# Nanobody side chains at a mixed charged and nonpolar site on an ArsR-family regulator

A protein surface that mixes nonpolar and charged side chains poses a double problem: a binder must cover the nonpolar groups closely without leaving the charges buried and unpaired. The site studied here, on an ArsR-family transcriptional regulator from Sebaldella, placed valine, leucine and methionine among arginine, lysine and glutamate. The sequence used may represent one domain of the protein.

Target sequence: MISKILKCIAQEDVLRILNLINCKKTISEDELNEVLNMPSFEIHKHIKELINLEVIIDREIDRKEVYFFNSAFVKKFKFFEVLMNELENENLYVLDMRNLRK

Starting nanobody (VHH): QVQLAETGGGLVQPGGARTLSCAASESIKTLNFIGWYRQAPGKPRELVAEILGRDFTFYGDSLKGRFTISRDNAANTVNLQMNNLAPEDTALYYCNAHQFRPFDIDEYWGQGTQVTVSS

Here is the predicted structure of the unmutated complex.
């Protein structure tokens, strides 16, 4: 279902979330809240969308909800790694990466 | 553990130029941030320049235009070209890097290299 995936990913807020997951490999909702400056309900909505499309997986680790890329998705959709690499060239996503450092 | 080693410091005439080099013990491609900070006596450490991602650069507010940071992947170094040096640029210059890990961010500092601009 590539069209639904592309429609989801085309949203700027979703790309910001995906970039932060790519930087940390495993990221918590609290880390996303601290960096993105968007309402928690909006982050949660996007996370649910990404899980439903099987782009990311959620797990509980050390009593925290964490997110990481679904390896089956990354293997199936070769364009995704190229897309993540392209975000490194855009100021908004680079600034999010910088703010993740704190 | 990543070790960072700075070279290129020394005494410089006003208006002169100097290139600092930072060598890393691991591939600089694995470092999410790598760059330079400086500290003059009695002053807080301040950002000079850093590279993050593939080639995105940030400079301290007053330093852009005179200083240029670059990556040399073949030499595995990050270099700071400093031009038109003035006495206010006298400081200990440190290489700094960060590496993202799951649930953590590791930070590394070099020992520093002194740049002294004579009057």
């Amino acid at each position: 279902m590539i069209s639904k995936i592309l429609k989801c990913i085309a949203q700027e807020d979703v790309l910001r979330i995906l970039n932060l997951i790519n930087c940390k490999k495993t990221i918590s909702e609290d880390e996303l809240n601290e960096v993105l400056n968007m309402p928690s309900f909006e982050i949660h909505k996007h996370i649910k969308e990404l899980i439903n499309l099987e782009v990311i997986i959620d797990r509980e680790i050390d009593r925290k909800e964490v997110y990481f890329f679904n390896s089956a998705f990354v293997k199936k959709f070769k364009f995704f790694e190229v897309l993540m690499n392209e975000l490194e060239n855009e100021n908004l996503y680079v600034l999010d990466m910088r703010n993740l450092r704190k | 553990q990543v070790q960072l080693a700075e070279t290129g410091g020394g005494l410089v005439q006003p208006g002169g130029a100097r290139t600092l080099s930072c060598a890393a013990s691991e591939s600089i491609k694995t470092l999410n941030f790598i760059g330079w900070y400086r500290q003059a006596p009695g002053k807080p450490r301040e950002l000079v320049a850093e590279i993050l991602g593939r080639d995105f650069t940030f400079y301290g507010d007053s330093l852009k235009g005179r200083f240029t940071i670059s990556r040399d992947n073949a030499a595995n170094t990050v270099n700071l070209q400093m031009n038109n040096l003035a006495p206010e640029d006298t400081a200990l210059y440190y290489c700094n890097a960060h590496q993202f890990r799951p649930f953590d961010i590791d930070e590394y500092w070099g020992q520093g290299t002194q740049v002294t601009v004579s009057s």

Residues were numbered sequentially along each chain, not by an antibody scheme, and every replacement was in the binder. All structures were computational predictions, and all outcomes were calculated from their interfaces rather than measured. Each variant was built on the running best and compared with it. The starting design could not be placed on the target with confidence, so its residues had no assignable contacts.

## The binding loops

Variant 1, p.Gly53Tyr+p.Arg54Lys+p.Pro102Asn+p.Asp104Gly, changed two residues in CDR2 and two in CDR3. Predicted affinity was lower. Its placement was also uncertain, so contacts offered no explanation.

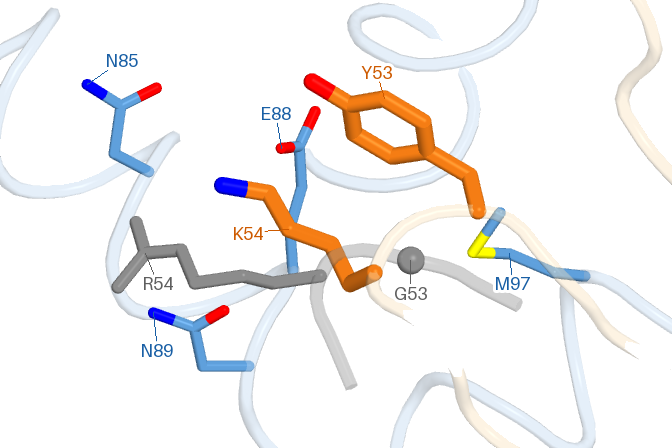
Binder replacements p.Arg54Lys and p.Gly53Tyr are shown with target Asn85, Glu88, Asn89 and Met97, with old side chains in gray, new ones in orange and target residues in blue. Throughout, dashed lines are the polar contacts of just the one model drawn; the text follows the consensus of the predictions, so the two can differ.

Variant 2 combined p.Leu52Met+p.Arg54Gly+p.Phe58Trp+p.Arg101Phe, removing two positive charges from CDR2 and CDR3. The predicted effect was negative. No reliable binding mode emerged, and the four contributions could not be separated.

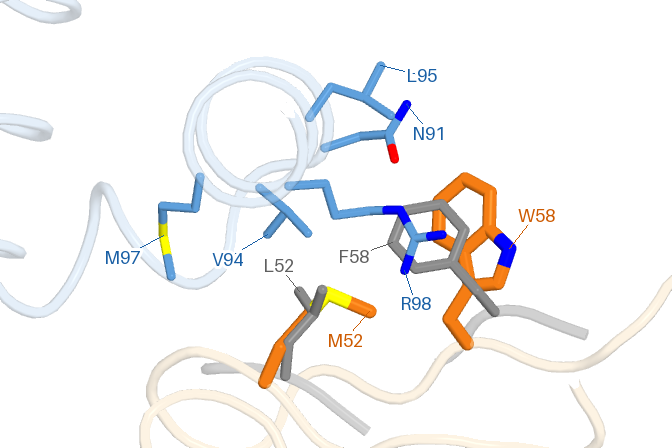
Binder p.Leu52Met and p.Phe58Trp are shown with target Asn91, Val94, Leu95, Met97 and Arg98.

Variant 3, p.Arg101Tyr, exchanged a CDR3 charge for an aromatic ring. It was predicted to weaken binding, with the nanobody's position still unresolved.

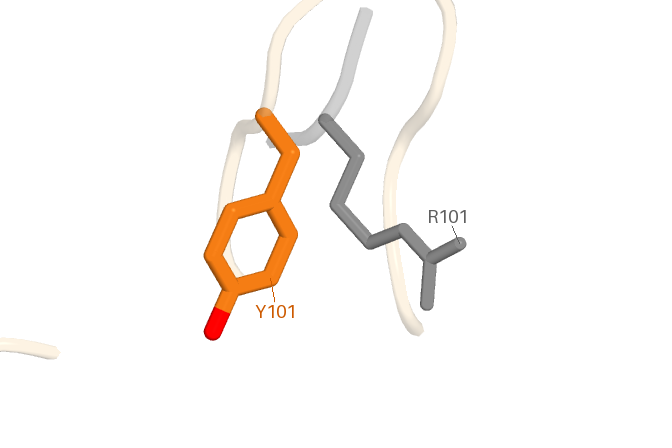
Binder p.Arg101Tyr is shown, with no target residue near enough to draw.

Variant 4 made conservative changes in CDR1 and CDR2: p.Asn32Ser+p.Phe33Tyr+p.Leu52Ile+p.Phe58Tyr. The result was a predicted loss, with no dependable model of the complex to account for it.

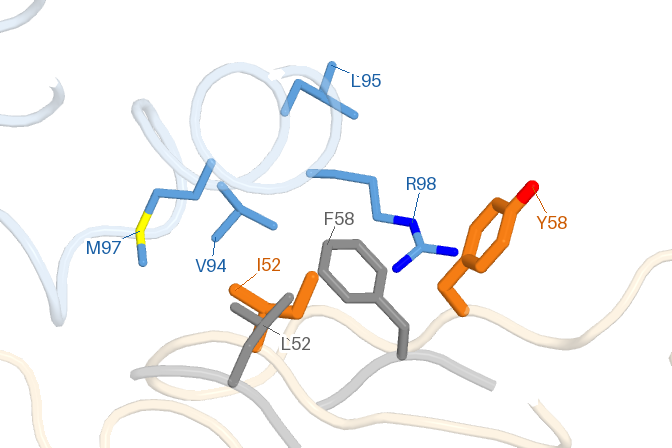
Binder p.Leu52Ile and p.Phe58Tyr are shown with target Val94, Leu95, Met97 and Arg98.

Variant 5 returned to CDR3 with p.Arg101Pro. Predicted affinity decreased. Proline restricts the backbone, but the uncertain model could not show whether that mattered.

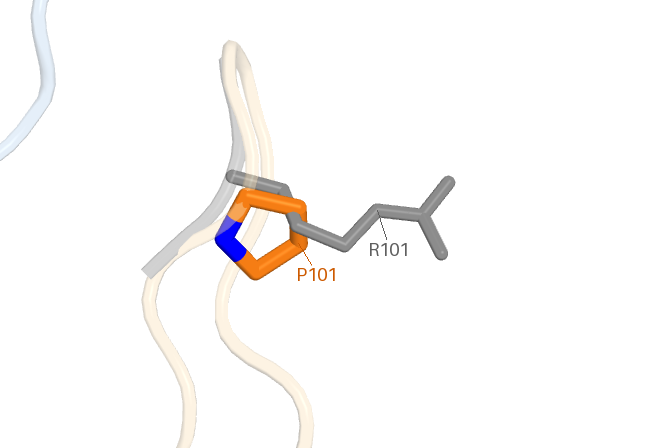
Binder p.Arg101Pro is shown, with no target residue within drawing range.

In variant 6, p.Phe103Asn put a small polar amide in place of a CDR3 ring. The predicted effect was negative. Loss of nonpolar surface was a possible cause, although no contacts could be assigned.

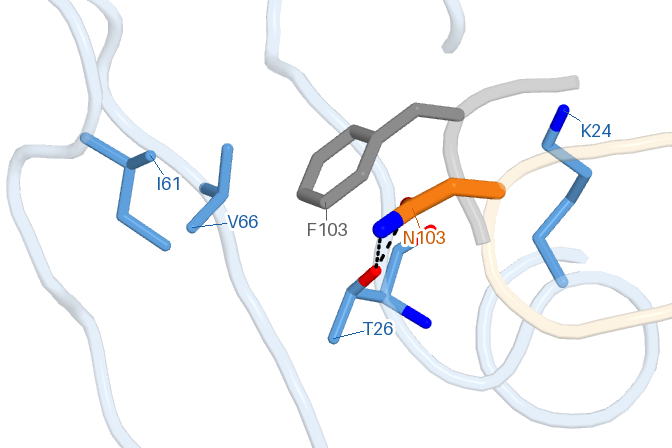
Binder p.Phe103Asn is shown with target Lys24, Thr26, Ile61 and Val66.

## The target's C-terminal helix and its flanks

Variant 7 enlarged a CDR2 ring through p.Phe58Trp, this time alone. Predicted affinity was lower, and the arrangement of the two proteins remained in doubt.

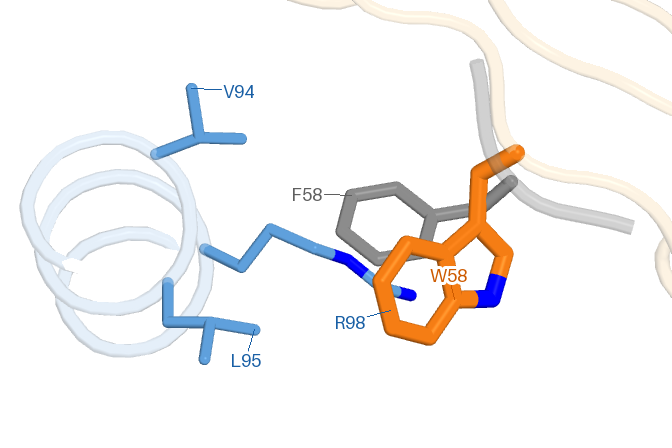
Binder p.Phe58Trp is shown with target Val94, Leu95 and Arg98.

Variant 8, p.Phe58Ser, removed the same ring. This too was predicted to weaken binding and gave no trustworthy placement. Together, the two variants tentatively suggested that phenylalanine was a suitable size here.

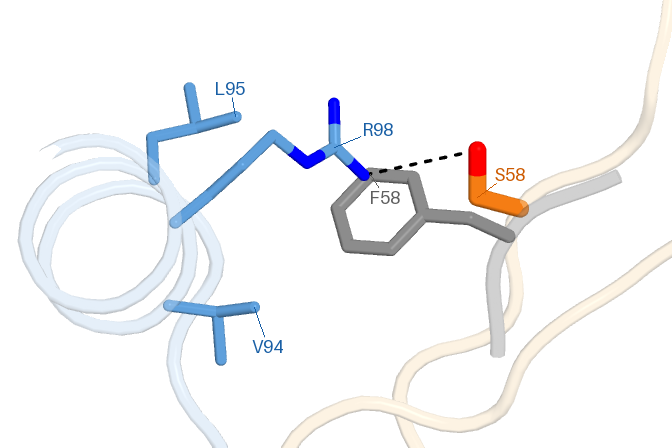
Binder p.Phe58Ser is shown with target Val94, Leu95 and Arg98.

Variant 9 added a hydroxyl to a CDR1 ring with p.Phe33Tyr. A predicted loss followed, which the still uncertain structure did not explain.

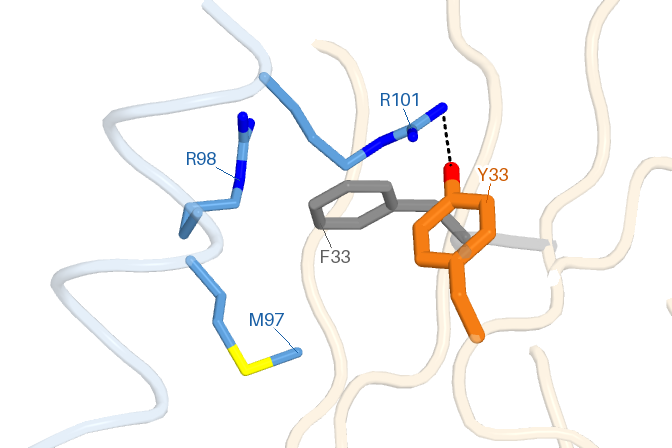
Binder p.Phe33Tyr is shown with target Met97, Arg98 and Arg101.

Variant 10, p.Leu52Val, shortened a CDR2 side chain by one carbon. Predicted affinity increased, and this variant became the running best. The complex was now modelled with confidence, with binder Val52 resting against target Val94, Met97 and Arg98. These residues lie on successive turns of a helix, and even the arginine offers a nonpolar stem. Compact valine may have let CDR2 sit closer to this face than leucine did. Isoleucine and methionine had been tried only alongside other replacements, so their individual fit was unknown.

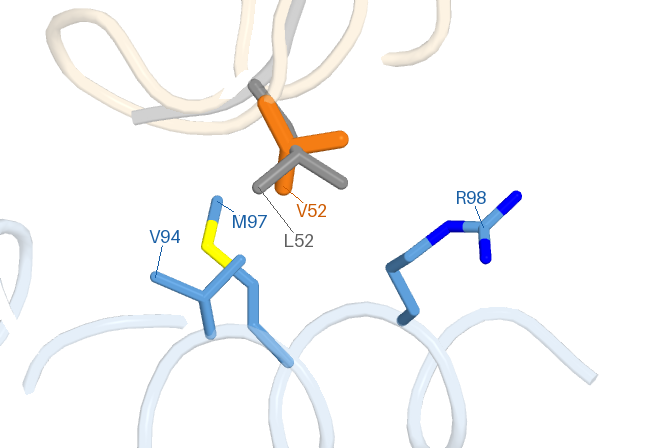
Binder p.Leu52Val is shown with target Val94, Met97 and Arg98.

Variant 11 introduced p.Phe100Met in CDR3, where the ring had contacted target Cys23, Lys24, Met97 and Leu100. Predicted affinity was lower. Methionine kept three of these partners but lost target Lys24. Binder Val52 also parted from target Met97 and Arg98, while binder Arg54 gained a hydrogen bond to the backbone of target Asn85. A flat, rigid ring probably spanned the two neighbouring target segments better than a flexible chain.

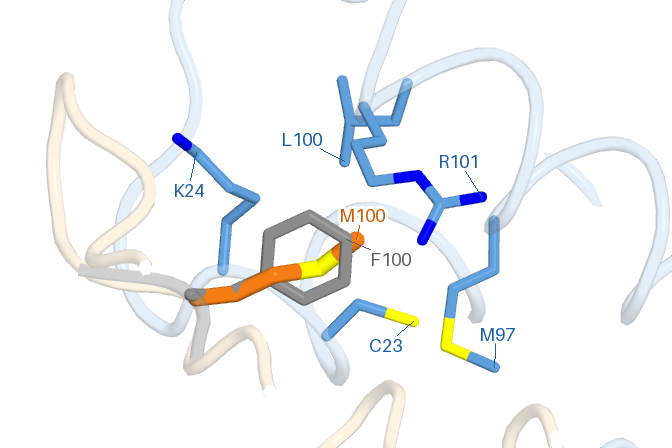
Binder p.Phe100Met is shown with target Cys23, Lys24, Met97, Leu100 and Arg101.

Variant 12 carried p.Arg54Tyr in CDR2. The arginine had hydrogen-bonded to target Asn89 and, through its own backbone, to target Glu88. The predicted effect was negative. Tyrosine lay against target Glu88 but made neither bond, suggesting that this polar, acidic edge suited a long, positively charged donor better than a ring.

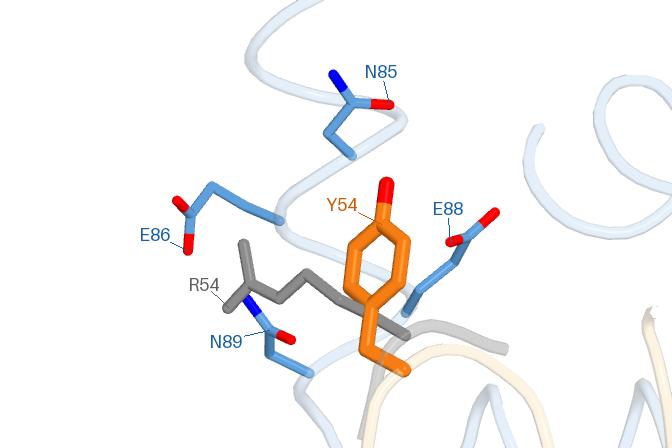
Binder p.Arg54Tyr is shown with target Asn85, Glu86, Glu88 and Asn89.

Variant 13, p.Val52Tyr, replaced the valine that touched target Val94, Met97 and Arg98. Predicted affinity decreased. Tyrosine retained the first two contacts but not the third. In CDR3, binder Phe100 and Asp104 both lost their hold on target Lys24, and binder Ile105 shifted from target Arg101 to Leu100. The larger side chain appeared to have altered the seating of the nanobody, consistent with limited room at binder position 52.

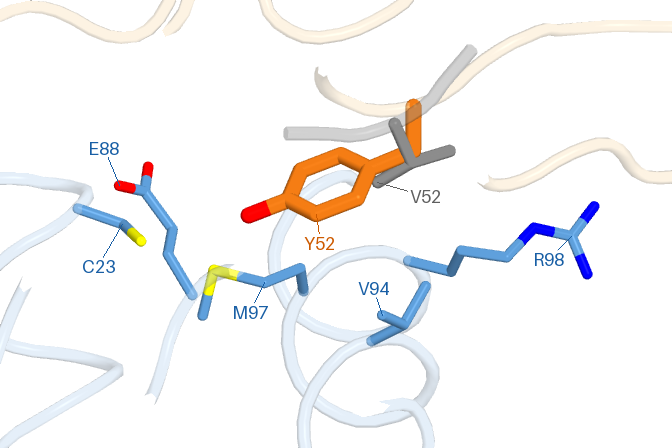
Binder p.Val52Tyr is shown with target Cys23, Glu88, Val94, Met97 and Arg98.

## The target's Cys23–Thr26 segment and the adjacent helix end

Variant 14 spanned all three loops with p.Leu31Phe+p.Asp55Thr+p.His98Phe+p.Phe100Tyr. Binder Leu31 and Asp55 had made no persistent contact, His98 had touched target Arg101, and Phe100 had touched target Cys23, Lys24, Met97 and Leu100. The combination was predicted to strengthen binding, and all four replacements were carried forward.

Binder Phe31 and Thr55 likewise lacked stable contacts, and Phe98 still lay against target Arg101. Binder Tyr100 contacted target Cys23, Lys24 and Leu100 and formed hydrogen bonds to the backbone of target Leu100 and Arg101. Elsewhere, binder Asn96 bonded to target Arg101, Pro102 met target Lys25, and the Phe103 backbone bonded to target Thr26. The bond from binder Asp104 to target Lys24 was lost, as was the contact of binder Ile105 with target Arg101. Backbone carbonyls at the end of a helix often lack partners, so the tyrosine hydroxyl was a plausible contributor, but no variant isolated it.

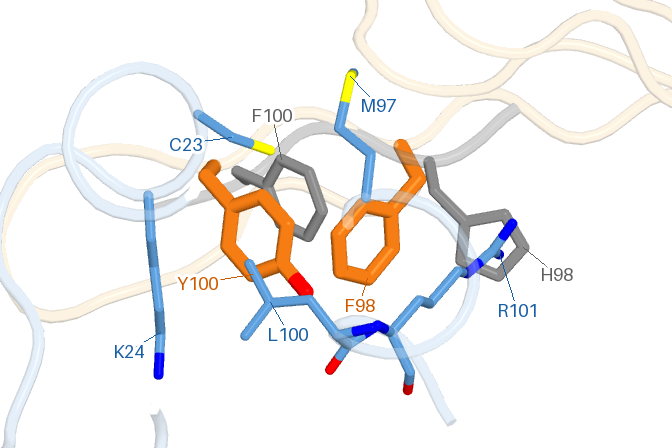
Binder p.Phe100Tyr and p.His98Phe are shown with target Cys23, Lys24, Met97, Leu100 and Arg101.

Variant 15 comprised p.Val52Trp+p.Arg54Lys+p.Phe56Arg+p.Tyr100Gln. In the running best, Val52 sat on the target helix, Arg54 only grazed target Asn85 and Glu88, and Phe56 covered target Asn89, Glu90, Asn91 and Val94. Tyr100 made the ring contacts and hydrogen bonds just described. Predicted affinity was far lower, and the complex could no longer be modelled reliably. Crowding at binder position 52 and the removal of two contacting rings were all plausible causes, though none could be singled out.

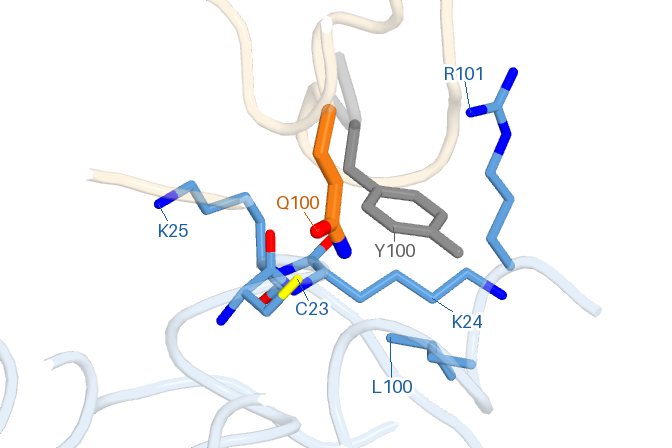
Binder p.Tyr100Gln is shown with target Cys23, Lys24, Lys25, Leu100 and Arg101, with the variant superimposed on the earlier design's pose.

Variant 16 was p.Phe33Ile+p.Gly53Arg+p.Phe58Tyr+p.Tyr100Asp. Binder Phe33 had contacted target Met97, Arg98 and Arg101, while Gly53 had brushed target Glu88 and Met97. Binder Phe58 had covered target Val94, Leu95 and Arg98, and Tyr100 had bridged target Cys23 and Lys24 to the helix end. There was a large predicted loss, and the placement became uncertain. Aspartate would be a poor partner for backbone carbonyls, and arginine might not fit where glycine had been, but the four effects were confounded.

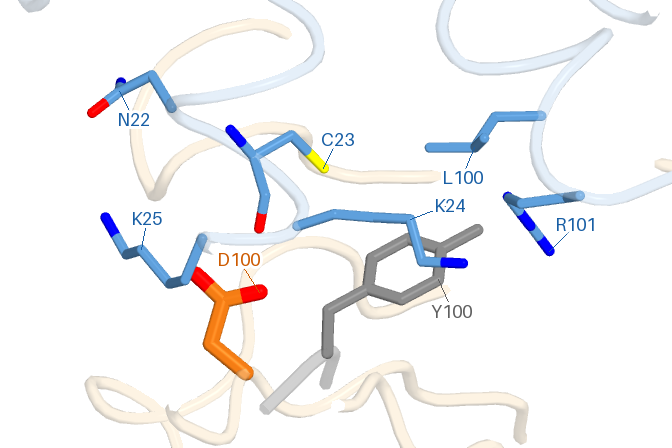
Binder p.Tyr100Asp is shown with target Asn22, Cys23, Lys24, Lys25, Leu100 and Arg101.

Variant 17, p.Pro102Val, changed a CDR3 residue that had touched only target Lys25. Predicted affinity decreased sharply, and no dependable binding mode remained. So modest a contact did not explain so large an effect. Proline may instead have held the loop in a shape that presented binder Tyr100 and Phe103 to the target.

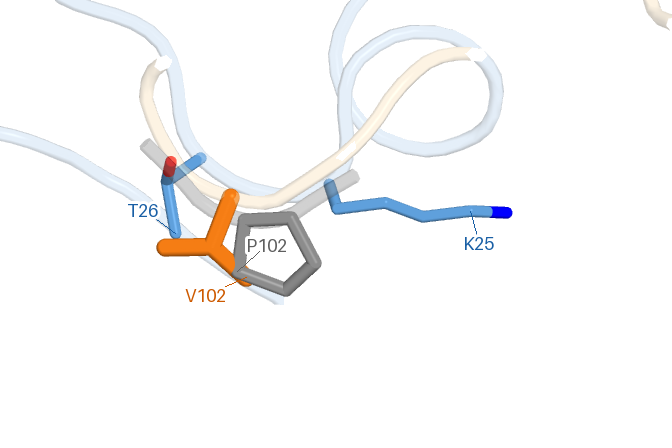
Binder p.Pro102Val is shown with target Lys25 and Thr26, with the variant overlaid on the earlier design's pose.

Variant 18 made p.Phe33Ile alone, replacing the CDR1 ring that lay against target Met97, Arg98 and Arg101. The predicted effect was positive, and the replacement was retained. Isoleucine kept both arginine contacts and gave up target Met97, which binder Tyr100 now touched and engaged through a hydrogen bond to its backbone. The backbone of binder Arg54 also regained its bond to target Glu88. Binder Asn96, Pro102 and Phe103 lost the interactions gained in variant 14. The smaller side chain may have left room for its neighbours to settle, in keeping with the predicted loss for the larger tyrosine in variant 9. Its success here also suggested that the loss in variant 16 depended on the accompanying replacements.

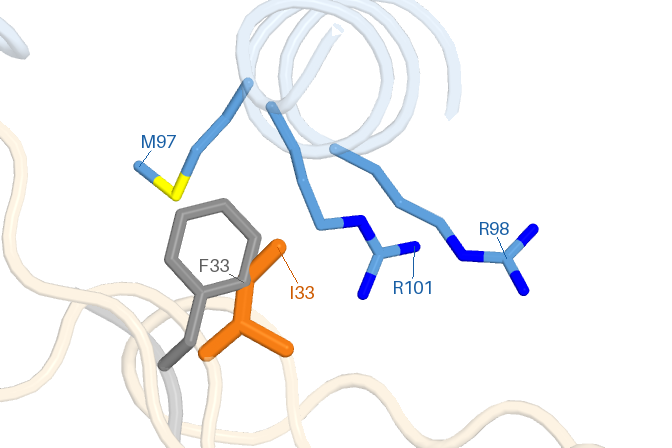
Binder p.Phe33Ile is shown with target Met97, Arg98 and Arg101.

## The complete interface

Variant 18 was the best design overall, with a confidently modelled interface and far higher predicted affinity than the start. It carried p.Leu31Phe+p.Phe33Ile+p.Leu52Val+p.Asp55Thr+p.His98Phe+p.Phe100Tyr.

Final sequence: QVQLAETGGGLVQPGGARTLSCAASESIKTFNIIGWYRQAPGKPRELVAEIVGRTFTFYGDSLKGRFTISRDNAANTVNLQMNNLAPEDTALYYCNAFQYRPFDIDEYWGQGTQVTVSS

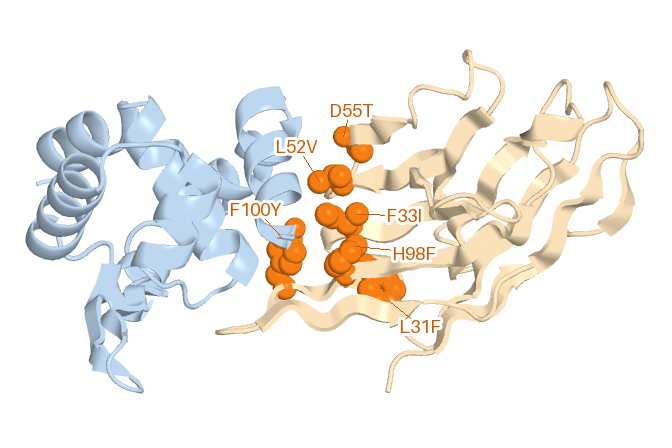
The final complex is shown with the target in pale blue, the binder in pale orange and side chains that differ from the start as orange spheres.

On the target's C-terminal helix, the predictions favored compact aliphatic side chains surrounded by aromatic rings. Binder Val52 met target Val94, Met97 and Arg98, and Ile33 lay against target Arg98 and Arg101. Binder Phe56 covered target Asn89 through Asn91 and Val94, while Phe58 covered target Val94, Leu95 and Arg98. Binder Phe98 and Ile105 flanked target Arg101.

The modelled charges were paired. Binder Glu50, which was never varied, formed salt bridges with target Arg98 and Arg101. Binder Arg54 formed one with target Glu88 and hydrogen-bonded to target Asn89 and the Asn85 backbone.

In CDR3, the predictions favored a ring at position 100, where tyrosine joined target Cys23 and Lys24 to the helix end and bonded to the backbone of target Met97 and Arg101. They also favored Pro102, now beside target Thr26, and more tentatively Phe103, against target Thr26, Ile61 and Val66. The backbone of binder Asp104 added a bond to target Lys24.

The predictions argued against bulk at binder positions 33 and 52, tyrosine in place of Arg54, loss of the ring at position 100 and loss of Pro102. Less certainly, because those complexes were poorly defined, they also disfavored resizing binder Phe58 or replacing binder Arg101.